Redesigning a nanobody against YabP

The target is the bacterial sporulation protein YabP: MAEEKKKGRHTLNMEERERVRIGGVMEVLSFDEDGIMMETTCGLLLLKGAGMHIGKLDLEAGDVVVDGSIDSMTYSDGTLAEKHSILGRLFR

The starting nanobody, numbered sequentially along its chain: QVQLVESGGGLVQAGGSLRLSCAASGFSISDYVMYWYRQAPGKEREWVAAINPSGSSAEYADSVKGRFTISRDNAKNTVYLQMNSLKPEDTAVYYCYVPAGSKYWGQGTQVTVSA

In silico complex, binder last:
């Protein structure tokens, strides 16, 4: 497979802690109403909150929109071991 | 080699129902979020639904929420889309999708909803 395509620029824009528009999303690794884990071009991104829902999910463009109450946004380097540890603790 | 094969499309009257299937091979879907997208003639492909790896949570585009249900049977390596209360604007080619290292798309199944 050719790797010449770069993922889009990672961006994050939050409005009122109720809507987050995220660019540069490579994959959504898991989700529920309390947590959404995404792989981005800048690492793993964990959104935590309440009543969260994905309103737009366009992985060809790398765009995700999340609506709900946003409590935190945490990045990590995204090693395979870190992905499994985080997923196991947060998305039982 | 990874392959996604959709089936279950067809012609249906408005208000009717269809159930789409997506059979996966070459990998196990149990580790991945699985997706349905659709593309109407002359339009960009749009997201329809997503389901988390265990099947415990699902998300839907606003245009289909309450009418469509995504599900999975990980033992059969298959994802489904139950489409109820179909409208002419649901007419499209429906694609199964997974971003498992690379972007894998099925070949699509045509859904046509007549007035």
């Amino acid at each position: 497979m050719a790797e010449e395509k770069k993922k889009g620029r990672h961006t994050l824009n939050m409005e009122e802690r109720e809507r987050v528009r995220i660019g540069g999303v490579m994959e959504v690794l898991s989700f529920d109403e309390d947590g959404i884990m995404m792989e981005t071009t800048c690492g793993l991104l964990l959104l935590k909150g309440a009543g969260m829902h994905i309103g737009k999910l366009d992985l060809e463009a790398g765009d995700v929109v999340v609506d709900g109450s946003i409590d935190s946004m945490t990045y990590s380097d995204g090693t395979l071991a870190e992905k499994h540890s985080i997923l196991g603790r947060l998305f039982r | 080699q990874v392959q996604l094969v959709e089936s279950g499309g067809g012609l249906v009257q408005a208000g009717g129902s269809l159930r789409l299937s997506c059979a996966a091979s070459g990998f196990s879907i149990s580790d991945y979020v699985m997706y349905w997208y659709r593309q109407a003639p002359g339009k960009e492909r749009e997201w329809v639904a997503a389901i988390n790896p265990s099947g415990s949570s699902a998300e839907y585009a606003d245009s289909v929420k309450g009418r469509f249900t995504i599900s999975r049977d990980n033992a059969k390596n298959t994802v489904y889309l139950q489409m109820n209360s179909l409208k002419p604007e649901d007419t499209a080619v429906y694609y199964c999708y997974v971003p498992a290292g690379s972007k894998y798309w099925g070949q699509g199944t045509q859904v046509t909803v007549s007035a």

All structures and outcomes here are computed predictions, not laboratory measurements.

The first round made E59→H in the binder's CDR2. The glutamate lay against the target's F31, H53 and I54, with hydrogen bonds to H53 and the backbone of I54. Predicted affinity decreased. Histidine touched the target's F31, I54 and L57, but lost those bonds, and the pose shifted. Its ring probably could not stand in for the carboxylate as a hydrogen-bond acceptor, so the starting design remained the parent.

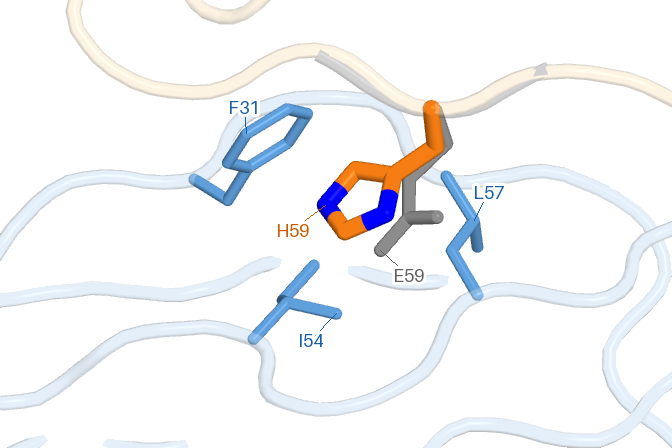
E59→H beside the target's F31, I54 and L57, with the old binder laid onto the new pose, the old side chain gray, the new one orange and target residues blue. Only one of the repeated predictions is pictured each time, with dashes for its possible hydrogen bonds; the text goes by what most predictions agree on, which may be fewer bonds.

Next came I51→P, at a CDR2 residue that only grazed the target's F31. The calculation disfavored it. Proline was just as marginal a contact, yet the nanobody docked differently. Proline restricts the backbone and lacks an amide hydrogen, so it may have disturbed the stretch that presents the binder's A50 and N52.

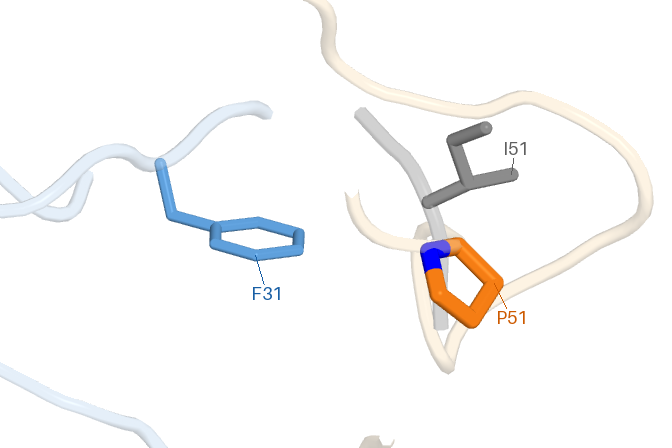
I51→P near the target's F31.

I51→Y replaced the same peripheral isoleucine with an aromatic residue. This was predicted to be damaging, and the complex could not be modelled reliably. Together with the proline result, this suggests that isoleucine supports the shape of CDR2, although target contacts cannot establish that.

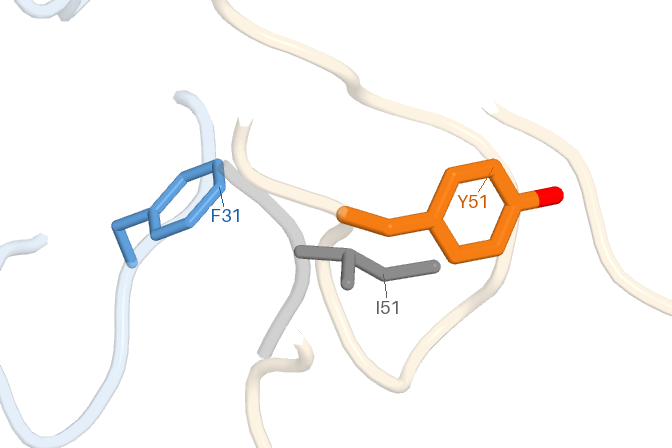
I51→Y near the target's F31.

In CDR3, Y97→E put a negative charge in place of a tyrosine that brushed the target's L59. The substitution was predicted to be tolerated. Glutamate made no lasting contact with the target, and the tyrosine had apparently contributed little. With no gain, the parent stayed as it was.

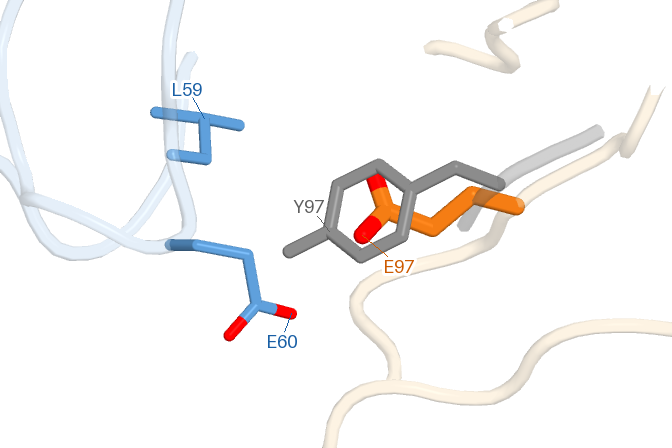
Y97→E near the target's L59 and E60.

N52→I changed a CDR2 asparagine that rested against the target's F31 and hydrogen-bonded to its backbone. Predicted affinity fell. Isoleucine touched the target's F31 and L57 in a different pose. Its side chain cannot form hydrogen bonds, and losing that link to a target strand plausibly loosened the original alignment.

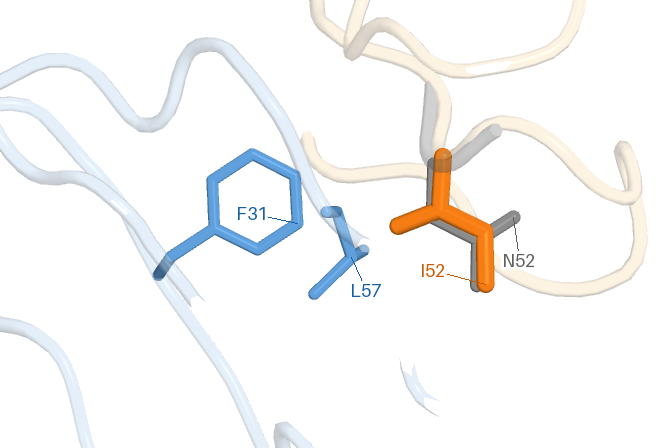
N52→I with the target's F31 and L57, the old binder laid onto the new pose.

The next round combined Y32→K + A100→N, in CDR1 and CDR3, where neither old residue had a consistent target contact. The pair was favored by the calculation and became the parent. Neither new residue made a consistent contact either, so the contacts do not explain the gain. Lysine might suit the target's nearby acidic E27, but neither substitution can be credited alone.

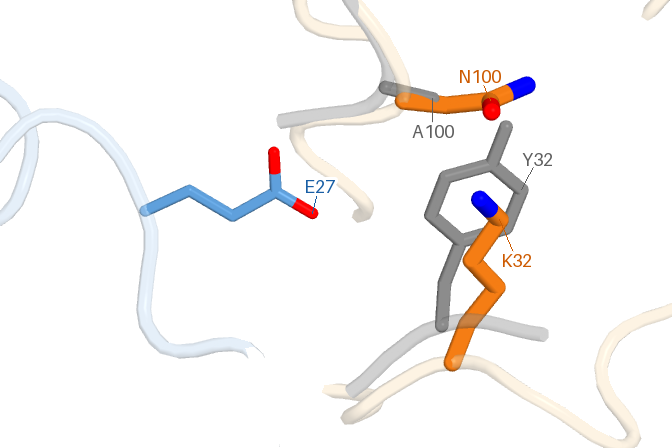
Y32→K + A100→N, with the target's E27.

On this parent, S57→R lengthened a CDR2 side chain that sat against the target's F31 and D32. Predicted affinity was essentially unchanged. Arginine kept those neighbors, formed a salt bridge with the target's E33 and hydrogen-bonded to the backbone of its M52. Meanwhile, the binder's E59 lost its bond to the target's H53, which may have offset the additions. Serine was retained.

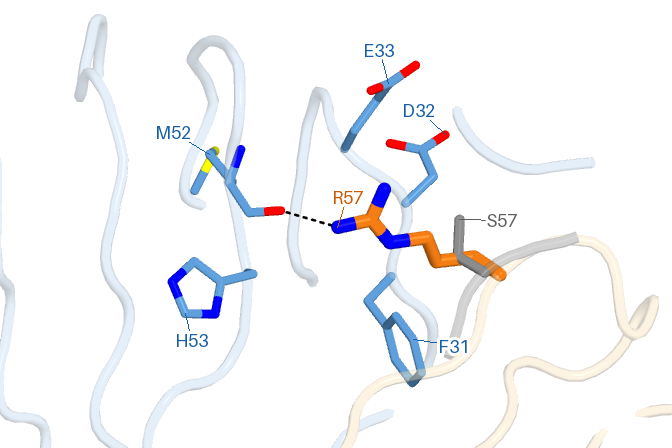
S57→R among the target's F31, D32, E33, M52 and H53.

A58→G + Y97→F trimmed two binder residues: the alanine skimmed the target's F31, and the tyrosine now leaned on its L59. The calculation was indifferent to the pair. Glycine remained at the fringe of F31 and phenylalanine kept the L59 contact, suggesting that neither the methyl nor the hydroxyl mattered much. The pair was not carried forward.

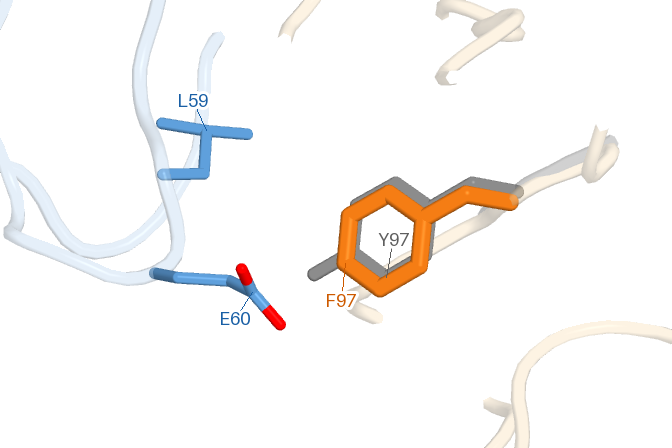
Y97→F beside the target's L59 and E60.

Y35→W enlarged a CDR1 residue that lay against the target's L57 and L59. Predicted affinity decreased sharply. Tryptophan kept both leucines and reached the target's V28, but the binder's W105 lost contact with the target's E60. Although the patch is hydrophobic, the larger ring probably crowded it and hindered the fit nearby.

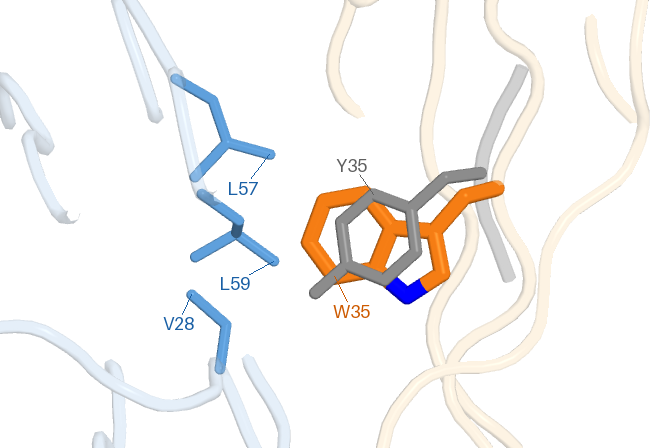
Y35→W with the target's V28, L57 and L59.

S57→Y returned to the binder serine beside the target's F31 and D32. This was predicted to be tolerated, with no real gain, and the parent stood. Tyrosine also reached the target's E33 and bonded to the backbone of its M52, while the binder's Y37 gained a hydrogen bond to the backbone of the target's L57. As with arginine, the position seemed to have room for a large residue without rewarding the extra contacts.

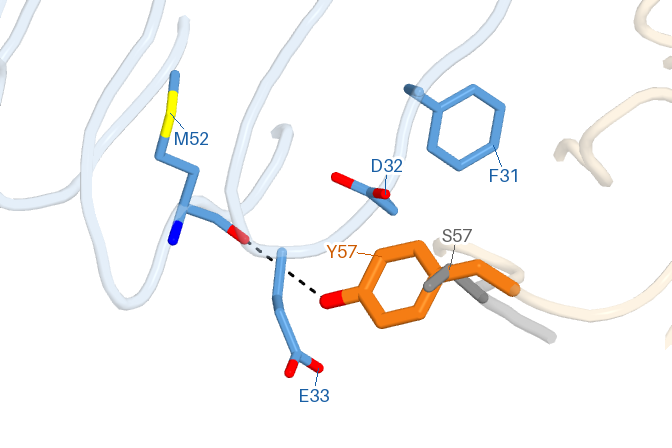
S57→Y among the target's F31, D32, E33 and M52.

E59→I placed a hydrophobic side chain where the binder's glutamate touched the target's F31 and bonded to its H53 and I54. The calculation strongly disfavored it. Like histidine, isoleucine met the target's F31, I54 and L57 without those hydrogen bonds, and the pose moved. The binder's Y35 gained a bond to the backbone of the target's V28, but the binder's V33, Y35 and P53 each lost contacts. Both replacements point to glutamate's polar bonds as an anchor.

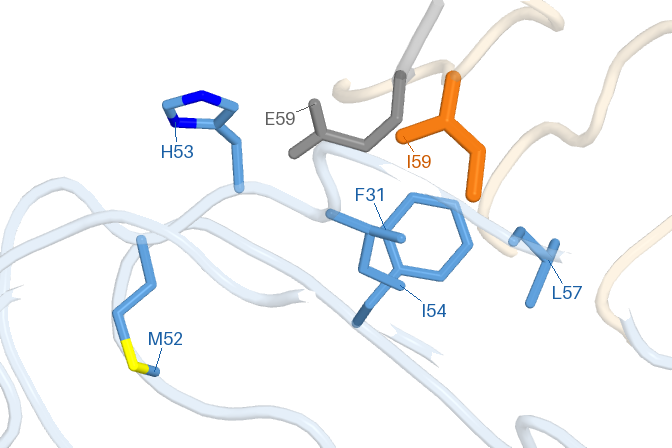
E59→I with the target's F31, M52, H53, I54 and L57.

In CDR1, V33→W replaced a valine nestled against the target's V28, L29 and F31. It was predicted to be severely damaging. No dependable binding arrangement emerged, most likely because tryptophan was too bulky for a spot so close to the target strand.

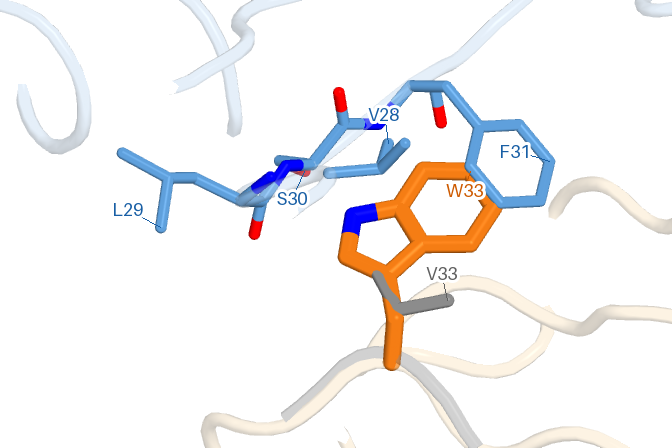
V33→W laid onto the earlier design's pose, with the target's V28, L29, S30 and F31.

V33→I + G101→V made a smaller change to that valine, along with one at a CDR3 glycine that had no stable target contact. Predicted affinity dropped steeply. Isoleucine touched the target's V28 and F31 but no longer its L29, and the new valine found no steady partner. The binder's P53 left the target's S30, while the binder's P99 and N100 gained contacts with the target's L59 and E27, respectively. Crowding at position 33 would fit the tryptophan result, but losing a flexible glycine could also be responsible.

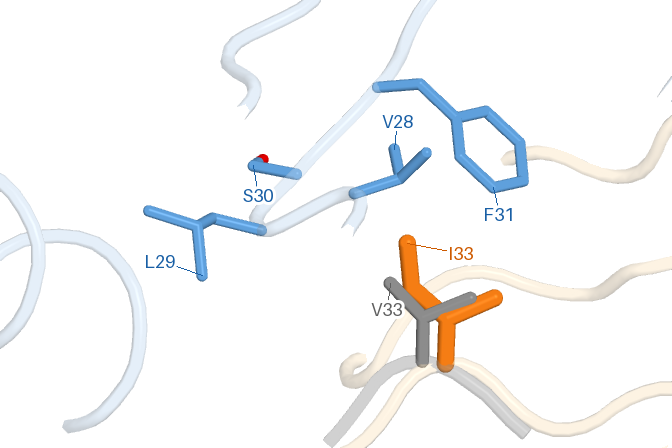
V33→I with the target's V28, L29, S30 and F31.

P99→A removed a CDR3 proline that rested against the target's E27. The substitution was predicted to be advantageous and joined the parent. Alanine kept that contact, and the binder's K32 formed a salt bridge with the same glutamate. The binder's Y37 and K103 also gained hydrogen bonds to the backbone of the target's L57 and L59, respectively. Releasing proline's constraint may have let CDR3 and its neighbors settle against the target.

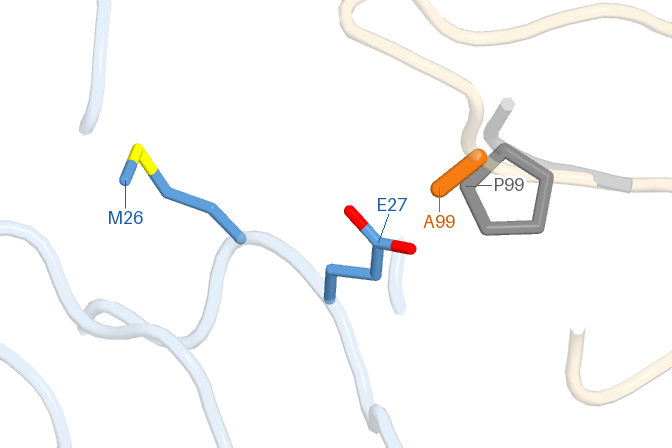
P99→A near the target's M26 and E27.

Y35→V shrank the binder tyrosine lying against the target's L57 and L59. Predicted affinity increased, making this the new parent. Valine kept only the L57 contact, and the salt bridge between the binder's K32 and the target's E27 disappeared, so added contacts were not the explanation. Given the result with tryptophan, a compact hydrophobic side chain probably fitted this space with less crowding.

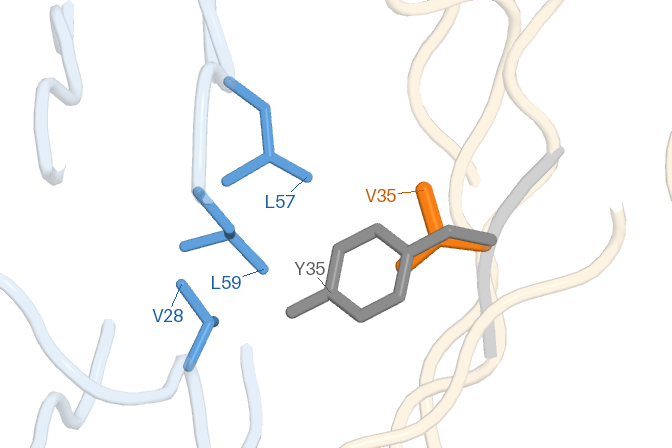
Y35→V with the target's V28, L57 and L59.

P53→S exchanged a CDR2 proline that touched the target's S30. The calculation disfavored the change, and the parent was kept. Serine made no persistent target contact. The proline ring likely supplied a small contact surface and may also have steadied the loop beside the binder's N52.

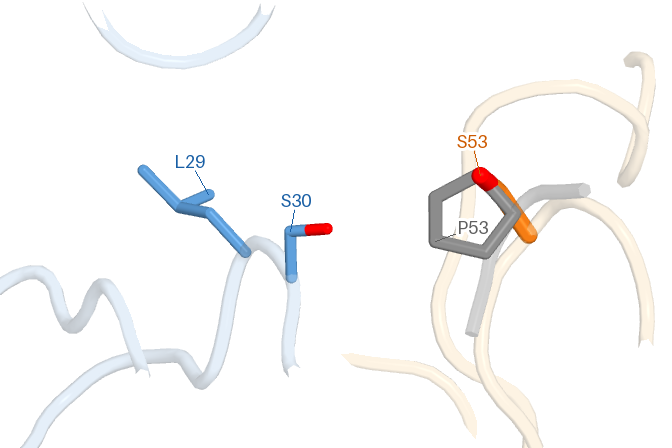
P53→S near the target's L29 and S30.

N52→Y put an aromatic ring in place of the binder asparagine that touched the target's F31 and bonded to its backbone. Predicted affinity decreased greatly, and no trustworthy pose was found. As with isoleucine, the short amide was gone, and tyrosine's bulk probably made the close approach harder still.

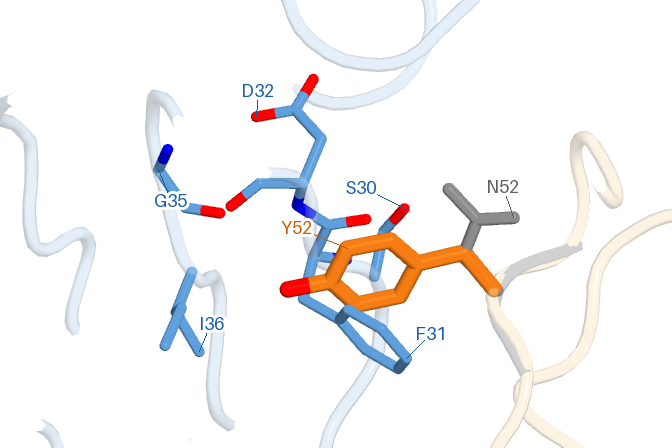
N52→Y laid onto the earlier design's pose, with the target's S30, F31, D32, G35 and I36.

The best design overall carried Y32→K + A100→N + P99→A + Y35→V. It had a confidently modelled interface and was predicted to bind far better than the starting nanobody.

Its sequence was: QVQLVESGGGLVQAGGSLRLSCAASGFSISDKVMVWYRQAPGKEREWVAAINPSGSSAEYADSVKGRFTISRDNAKNTVYLQMNSLKPEDTAVYYCYVANGSKYWGQGTQVTVSA

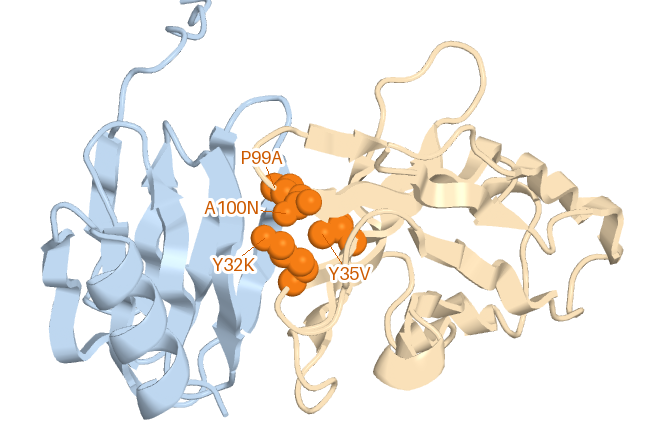
The whole final complex, with the target pale blue, the binder pale orange and side chains that differ from the start shown as orange spheres.

Against YabP, the predictions favored a close fit to the target strands around V28 to F31 and H53 to L57, continuing into the loop at L59 and E60. The polar anchors were the binder's N52, a short amide bonding to the backbone of the target's F31, and the binder's E59, a carboxylate bonding to the target's H53 and the backbone of I54. Compact hydrophobic residues suited the space around them, with valine at binder positions 33 and 35. The calculation also preferred keeping the binder's I51 and P53, and using alanine over proline at position 99.

In the best model, the binder's A50 and W47 added nonpolar contacts, its Y37 and K103 bonded to the target backbone around L57 and L59, and its R45 paired with the target's E60, though none of these was varied. Binder positions 57 and 97 accepted quite different side chains without predicted benefit. The predictions argued against tryptophan at binder position 33 or 35, against replacing either polar anchor, and against assuming that more contacts make a better design.